Nanobody variants against a CoA-binding domain-containing protein

The binder, a nanobody, covers a mostly helical surface of a CoA-binding domain-containing protein, where nonpolar side chains lie among charged ones next to short stretches of loop. All structures and binding outcomes here are computed predictions, and none comes from an experiment.

Target sequence: MTELRQPSEIAQALSQSKVVAVVGFHHDPMKPAHYVPEYLSRQGYTVIPVNPSLAERGQSFFGQKAVSSLAEIATPVDIVEVFRRSDKVPEHLPDILSMSPAPRLVWMQQGIRNEAVARTLHEAGIDVVQDRCMLTDHRGLL

Starting binder sequence: DVQLVESGGGLVQPGGSLRLSCAASESIANIKVLAWYRQGPGEQRELVAVIARDNFTAYADSVKGRFTISRDNAKNMVYLLMSNLRPEDTAVYYCNRPRATPWGQGTQVTVSS

Predicted starting complex, target first:
């Protein structure tokens, strides 16, 4: 009810999306918060790294300049991918709810689940995926 | 359409407190998500606090720990309790549903000595 669970729904969301903003992006290629976005970039997604420290240092990844917050992204975003501990996810809710147009989907990566955030996003008309890996699902469903 | 009317703004000294009110024309029990926004001079409007129907709350970093959003469904009211106010909190404050139009008139908060 509060999240997408059906393989067909997840596959459709992935196939119809082009722009992914990655909250909690990590510079270390050995971290899932790096190599999952890297995989998505290789699959043709525009991947926007969101990380204040990387933005302050002026770093770019996958042809995109890192930004300090979702509020700095001027272009439409289809998926907000979250690599933050479950108890930190609420910190991003004001930014997500302020995005215009709204993202189609917020994806909390594997091991990340916050039911209050998921319910709030759903009630605001934004689809949610929790506790799944975008890399694994993209490979398996597309 | 639900009308949302803001009130309670005013002039307050730095470090002071103020409570804003948002009166709804209809029962807010059916309103899933409500938020307070603010717009300072020459700035874009920003969301500062959000409250869900189950009273889950989230705050922008700039106000976390100082502002408290709450709702009283019996009175059809949403509140923003602002404490430890700073000059940068000076703005017109608005209450609305996320991404909804139109905006109300807002209520001016001025933090100045």
């Amino acid at each position: 009810m509060t999240e997408l669970r059906q393989p067909s729904e997840i596959a459709q969301a992935l196939s119809q999306s082009k722009v992914v903003a990655v909250v909690g992006f990590h510079h270390d290629p050995m971290k899932p918060a790096h190599y999952v976005p890297e995989y998505l970039s290789r699959q043709g997604y525009t991947v926007i790294p969101v990380n204040p420290s990387l933005a302050e240092r002026g770093q770019s990844f996958f042809g995109q300049k890192a930004v300090s917050s979702l509020a700095e992204i001027a272009t439409p975003v289809d998926i907000v991918e979250v690599f933050r501990r479950s108890d930190k996810v609420p910190e991003h809710l004001p930014d997500i709810l302020s995005m215009s147009p709204a993202p189609r989907l917020v994806w909390m990566q594997q091991g990340i689940r916050n039911e209050a955030v998921a319910r709030t996003l759903h009630e605001a008309g934004i689809d949610v995926v929790q506790d799944r890996c975008m890399l694994t699902d993209h490979r398996g469903l597309l | 359409d639900v009308q949302l009317v803001e009130s309670g703004g005013g002039l307050v000294q730095p470090g002071g407190s103020l409570r804003l009110s948002c009166a709804a024309s209809e029962s807010i029990a059916n309103i899933k998500v409500l938020a307070w926004y603010r717009q300072g001079p020459g700035e874009q409007r920003e969301l500062v606090a959000v409250i869900a129907r189950d009273n889950f709350t989230a705050y922008a970093d700039s106000v976390k720990g100082r502002f408290t959003i709450s709702r009283d469904n019996a009175k059809n009211m949403v509140y923003l309790l602002m404490s430890n106010l700073r000059p940068e909190d000076t703005a017109v404050y608005y209450c609305n549903r996320p991404r909804a139009t139109p905006w109300g008139q807002g209520t001016q908060v001025t933090v100045s000595s």

Numbering runs sequentially along each chain and follows no antibody scheme. CDR1, CDR2 and CDR3 are the binder's variable loops. Each round makes one or more replacements in the template, meaning the best binder so far, and is judged against it.

1. Problem: In CDR2, Ala52 grazes target Thr120, while Phe56 rests against target Pro90, Leu93, Ala116 and Val117. Does A52L+F56W give better predicted affinity than the template has? Solution: No, far poorer. No reliable binding arrangement emerges. Both side chains grow, so crowding is plausible, although neither replacement can be blamed alone.

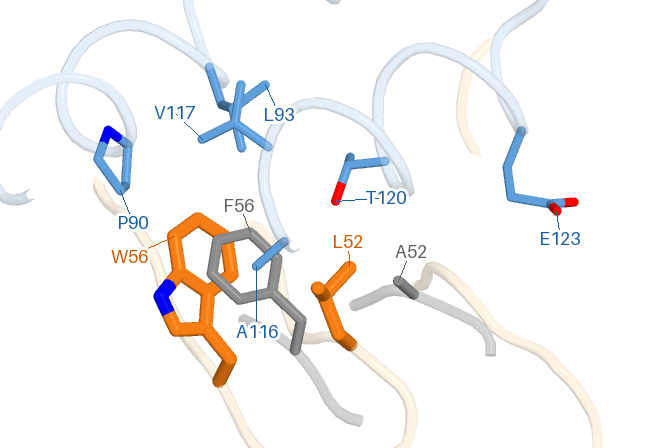
A52L+F56W near target Pro90, Leu93, Ala116, Val117 and Thr120, with old side chains gray, new ones orange and target residues blue. Here and below, any dashes link polar atoms that lie close in one sampled model; only those that persist from model to model count as bonds in the text.

2. Problem: Binder Phe56 covers that nonpolar patch, and Tyr59 brushes target Glu91 and Pro94. Does F56L+Y59N reduce predicted affinity? Solution: Yes, it seems to fall sharply. Leu56 keeps target Pro90, Leu93 and Ala116 but misses Val117, and Asn59 only grazes Pro94. Binder Ala58 also trades target Leu93 for Pro94. Leucine may be too small to fill the patch, though Y59N could share the blame.

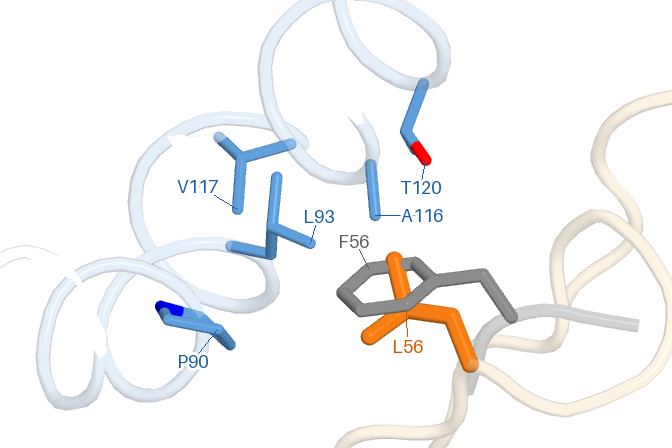
F56L beside target Pro90, Leu93, Ala116, Val117 and Thr120.

3. Problem: Val50 in CDR2 leans on target Leu97. Arg99 in CDR3 lies against target Ala102 and hydrogen-bonds to the backbone of target Ala124. Is V50M+R99S likely to make the binder stickier? Solution: No, it is predicted to be much less sticky, and its placement on the target becomes uncertain. Serine probably lacks arginine's reach, and methionine may crowd Leu97, but the effects cannot be separated.

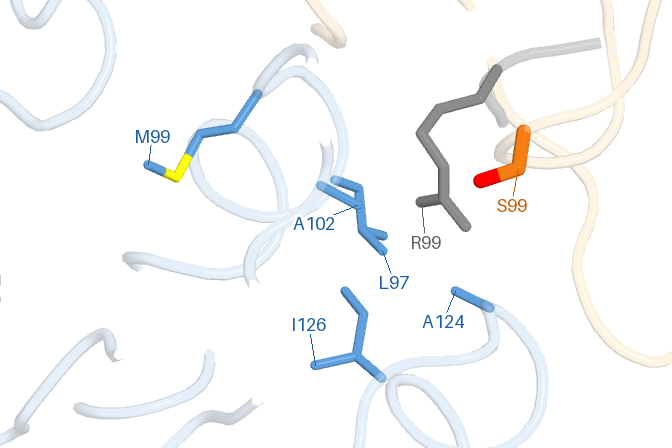
R99S with target Leu97, Met99, Ala102, Ala124 and Ile126.

4. Problem: Leu34 in CDR1 has no lasting contact with the target. Does L34M improve on the template's predicted affinity? Solution: No, the two are about equal, and the template stays. Met34 also remains clear of the target, so exchanging these similarly sized nonpolar side chains appears to matter little.

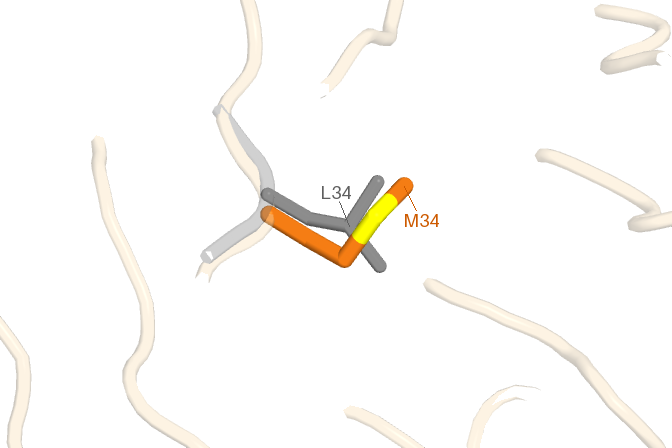
L34M, with no target residue near enough to draw.

5. Problem: Thr101 in CDR3 does not regularly touch the target. Does T101E lower predicted affinity? Solution: No, it seems steady, and the replacement is not kept. Glu101 finds no partner on the target, which may be why its negative charge neither helps nor hurts.

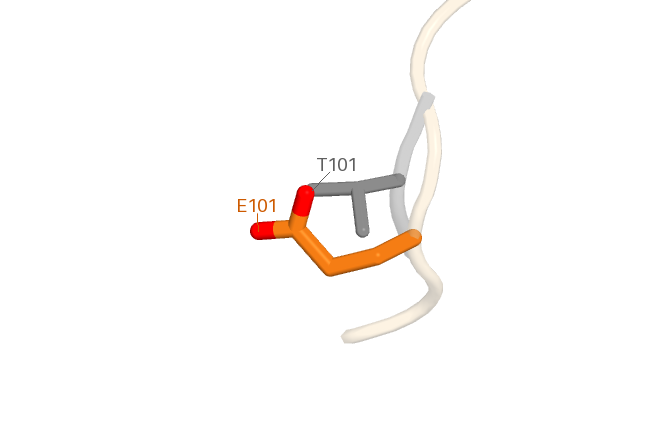
T101E, with the target too distant to show.

6. Problem: Ile28 in CDR1 lies off the contact surface. Is I28L likely to make the binder stickier? Solution: Yes, it is predicted to be stickier, and this variant becomes the template. Leu28 does not engage the target either, so contacts do not explain the gain. An effect on the loop's shape is possible.

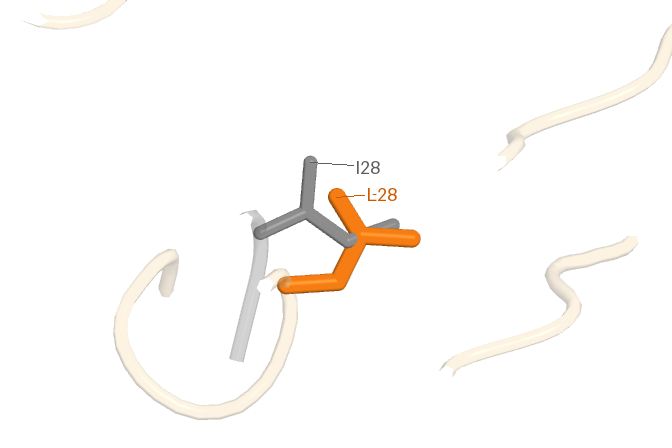
I28L, with no target residue in drawing range.

7. Problem: Thr57 in CDR2 follows Phe56 but has no stable target contact of its own. Does T57A give better predicted affinity than the template has? Solution: Yes, and it is carried forward with I28L. Ala57 stays off the target, but the backbone of binder Arg53 gains a hydrogen bond to target Glu123. The smaller side chain may let CDR2 settle more favorably.

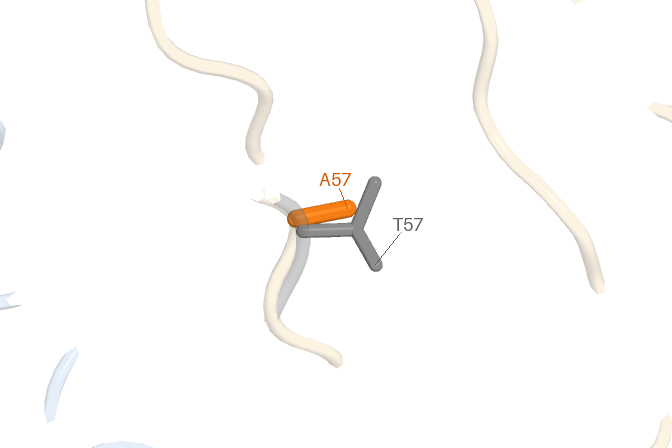
T57A, without any target residue close enough to include.

8. Problem: Binder Ala52 now sits against target Thr120, and Arg99 still meets target Ala102 and the Ala124 backbone. Does A52G+R99N reduce predicted affinity? Solution: Yes, it seems to decrease. Gly52 loses its contact, and Asn99 only skims the target. Some nonpolar contacts form elsewhere, but binder Arg53 loses its hydrogen bond, and binder Lys64 its salt bridge to target Glu91. Shortening both side chains probably leaves gaps that the new packing cannot offset.

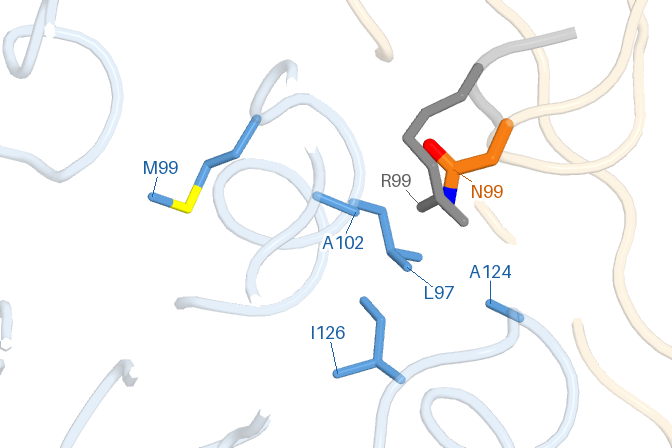
R99N among target Leu97, Met99, Ala102, Ala124 and Ile126.

9. Problem: In CDR2, Ala58 rests on target Leu93, and Tyr59 lightly touches target Glu91 and Pro94. Is A58F+Y59K likely to make the binder stickier? Solution: No, much weaker binding is expected. The binder docks differently, with Phe58 against target Pro90, Leu93 and Ala116, and Lys59 out of contact. The new ring may compete for the patch that binder Phe56 occupies in the template, though the lysine's part is unknown.

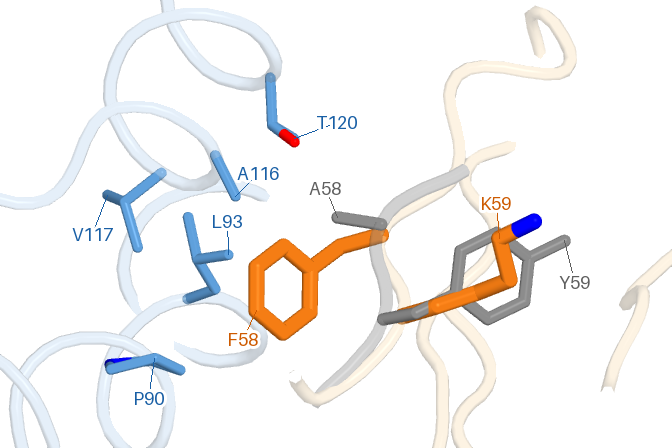
A58F+Y59K near target Pro90, Leu93 and Ala116, with the old binder overlaid on the new placement.

10. Problem: Lys32 in CDR1 lies along target Glu123, while binder Arg99 reaches target Ala102 and Ala124. Does K32R+R99D give better predicted affinity than the template has? Solution: No, far poorer. Arg32 keeps the Glu123 contact, but Asp99 merely brushes target Met99 and Ala102, and binder Arg53 loses its hydrogen bond. Aspartate is the likelier cause, being short and unable to donate a hydrogen bond to a backbone carbonyl, but it is not tested alone.

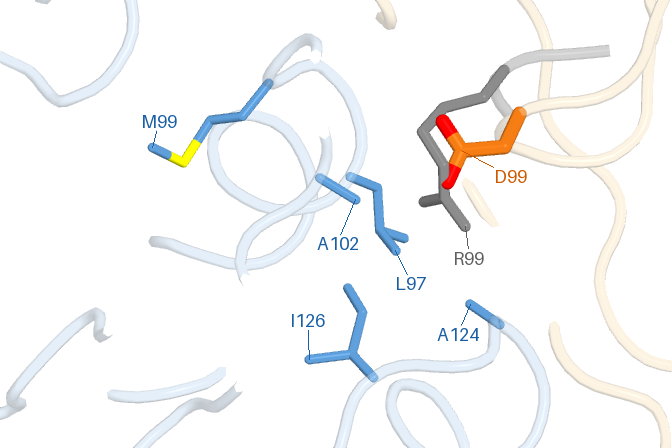
R99D alongside target Leu97, Met99, Ala102, Ala124 and Ile126.

11. Problem: Binder Arg53 bonds to target Glu123 through its own backbone, and Pro98 in CDR3 just reaches target Leu97. Does R53S+P98V reduce predicted affinity? Solution: No, it seems to increase, and both replacements join the template. Ser53 keeps the backbone bond and adds a side-chain hydrogen bond to Glu123. Val98 presses against Leu97, and binder Val33 gains target Ala124. A hydroxyl suits a carboxylate and valine suits leucine, so either change, or both, could be responsible.

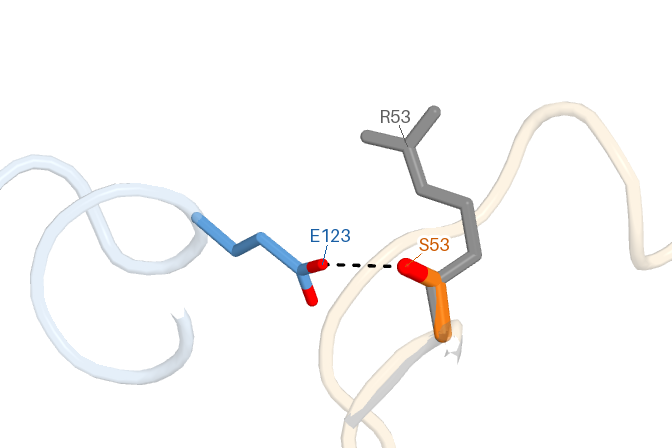
R53S next to target Glu123.

12. Problem: Binder Phe56 spans target Pro90, Leu93, Ala116 and Val117. Is F56M likely to make the binder stickier? Solution: No, it is modelled as far less sticky. Met56 touches target Leu93, Ala116 and Thr120 but gives up Pro90 and Val117, and binder Val33 loses target Ala124. This lone replacement suggests that a flexible nonpolar chain cannot stand in for the flat ring.

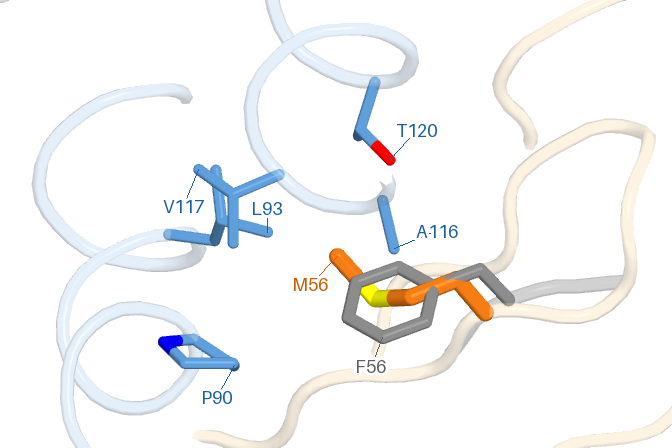
F56M with target Pro90, Leu93, Ala116, Val117 and Thr120.

13. Problem: In CDR2, Ser53 hydrogen-bonds to target Glu123, and Asp54 forms a salt bridge with target Arg119. Does S53W+D54Q improve on the template's predicted affinity? Solution: No, it is far poorer. Trp53 lies against Arg119 and Glu123 without those hydrogen bonds, and neutral Gln54 has no steady partner. Binder Arg99 switches from the backbone of target Ala124 to that of Leu97 and Met99. Added bulk seems a poor exchange for matched polar contacts.

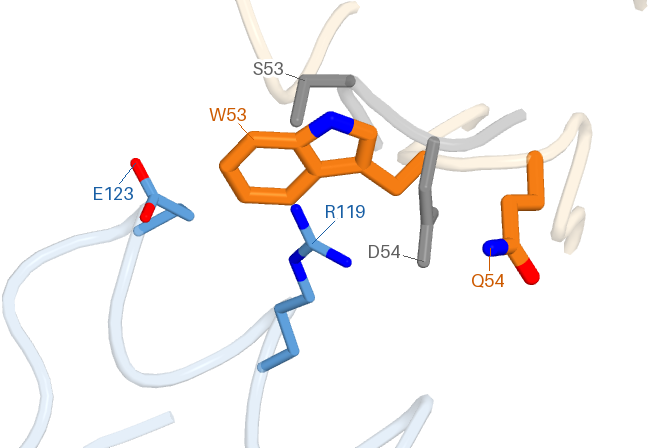
S53W+D54Q beside target Arg119 and Glu123.

14. Problem: Val33 in CDR1 nestles against target Thr120, Glu123 and Ala124. Does V33Y lower predicted affinity? Solution: Yes, it seems to drop steeply. The binder has no dependable placement, so new contacts cannot be assigned. Tyrosine is probably too large for a position so close to the target helix.

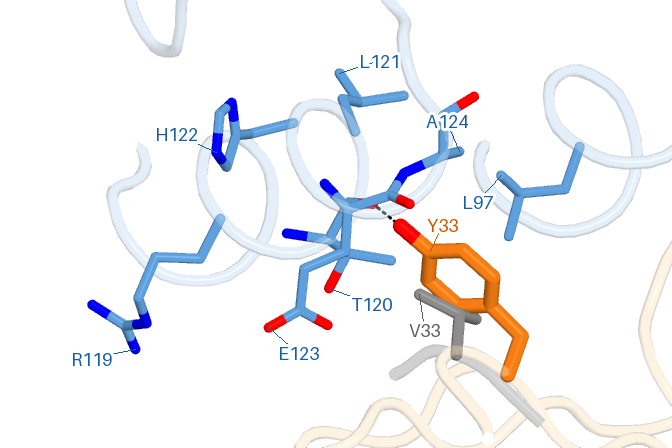
V33Y with target Leu97 and the stretch from Arg119 to Ala124.

15. Problem: Binder Thr101 still lacks a target partner in the present template. Is T101E likely to make this version stickier? Solution: No, predicted binding is about unchanged, and threonine stays. Glu101 again makes no lasting contact, suggesting that the nearby change to Val98 gives it no new role.

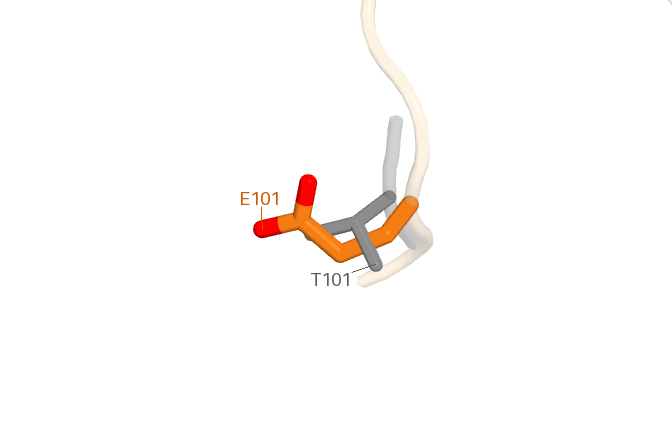
T101E, with no target residue close enough to appear.

16. Problem: The ring of binder Phe56 lies across target Pro90, Leu93, Ala116 and Val117. Does F56V give better predicted affinity than the template has? Solution: No, far poorer. No trustworthy bound arrangement is found. Valine is nonpolar but presumably too short to span the patch, in keeping with the partial coverage by leucine and methionine.

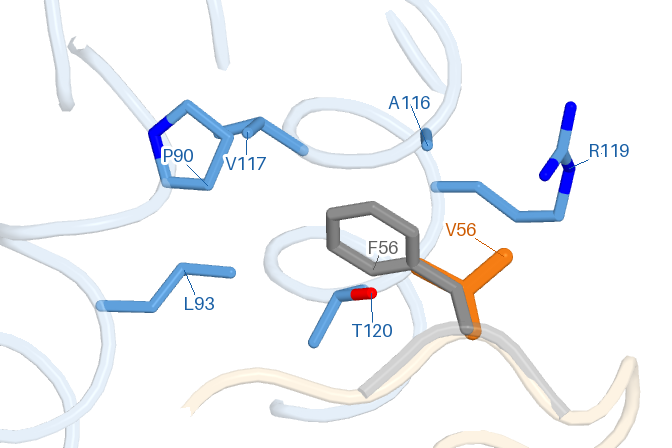
F56V near target Pro90, Leu93, Ala116, Val117, Arg119 and Thr120.

17. Problem: Binder Val33 fits against target Thr120, Glu123 and Ala124. Does V33Q reduce predicted affinity? Solution: Yes, it seems to decrease greatly. Gln33 hydrogen-bonds to the Thr120 backbone and still touches Glu123 and Ala124, but the binder shifts. Its Leu47 leaves target Leu97, its Ala52 leaves Thr120, and its Ser53 loses the backbone bond to Glu123. As with tyrosine, the larger side chain probably disturbs the surrounding fit.

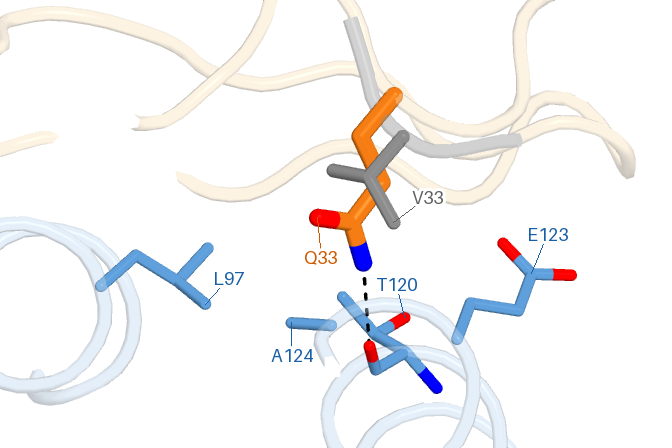
V33Q among target Leu97, Thr120, Glu123 and Ala124.

18. Problem: Binder Leu34 neighbors Val33 but makes no regular target contact. Is L34I likely to make the binder stickier? Solution: No, binding is expected to stay about the same, and the template is retained. Ile34 also stays off the target. Binder Val33 loses target Ala124, apparently at little cost.

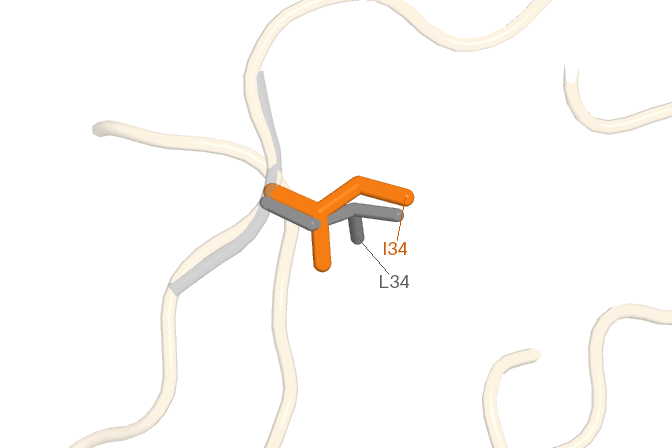
L34I, with no target residue near enough to show.

The best design overall is the template from round 11, carrying I28L+R53S+T57A+P98V. It is predicted to bind far better than the starting binder, and its interface is modelled with confidence.

Final binder sequence: DVQLVESGGGLVQPGGSLRLSCAASESLANIKVLAWYRQGPGEQRELVAVIASDNFAAYADSVKGRFTISRDNAKNMVYLLMSNLRPEDTAVYYCNRVRATPWGQGTQVTVSS

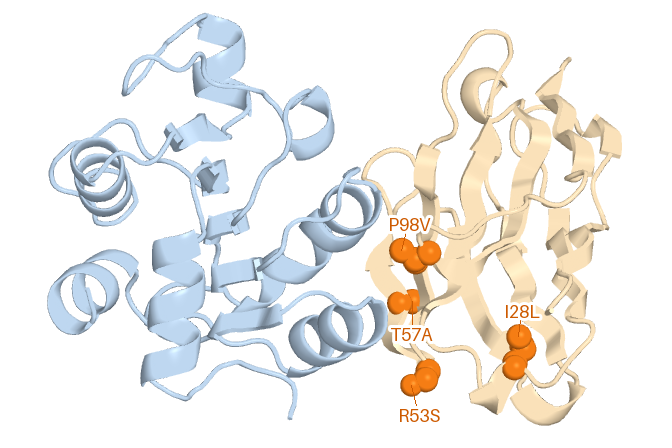
The whole final complex, with the target pale blue, the binder pale orange and side chains that differ from the start as orange spheres.

So what does this target want from a binder? The predictions favor phenylalanine at binder position 56, covering target Pro90, Leu93, Ala116 and Val117, and a compact valine at 33, against target Thr120, Glu123 and Ala124. These preferences are the best supported, because single replacements test them. Around them, the favored design sets Ala52 on target Thr120, Ala58 on target Leu93, and Leu47, Val50 and Val98 around target Leu97.

For the polar contacts, where the evidence comes from paired replacements, the predictions favor a small hydrogen-bond donor at 53 for target Glu123, an acid at 54 for target Arg119, and a long arginine at 99 for the backbone of target Ala124. Binder Lys32 and Lys64 remain beside target Glu123 and Glu91, respectively. Away from the interface, binder Leu28 and Ala57 are preferred, while the changes tried at 34 and 101 make little difference.

The predictions argue against larger side chains at binder position 33 and non-aromatic ones at 56. Less certainly, they also disfavor adding bulk at 52 or 58, shortening Arg99, and giving up the polar pair of Ser53 and Asp54.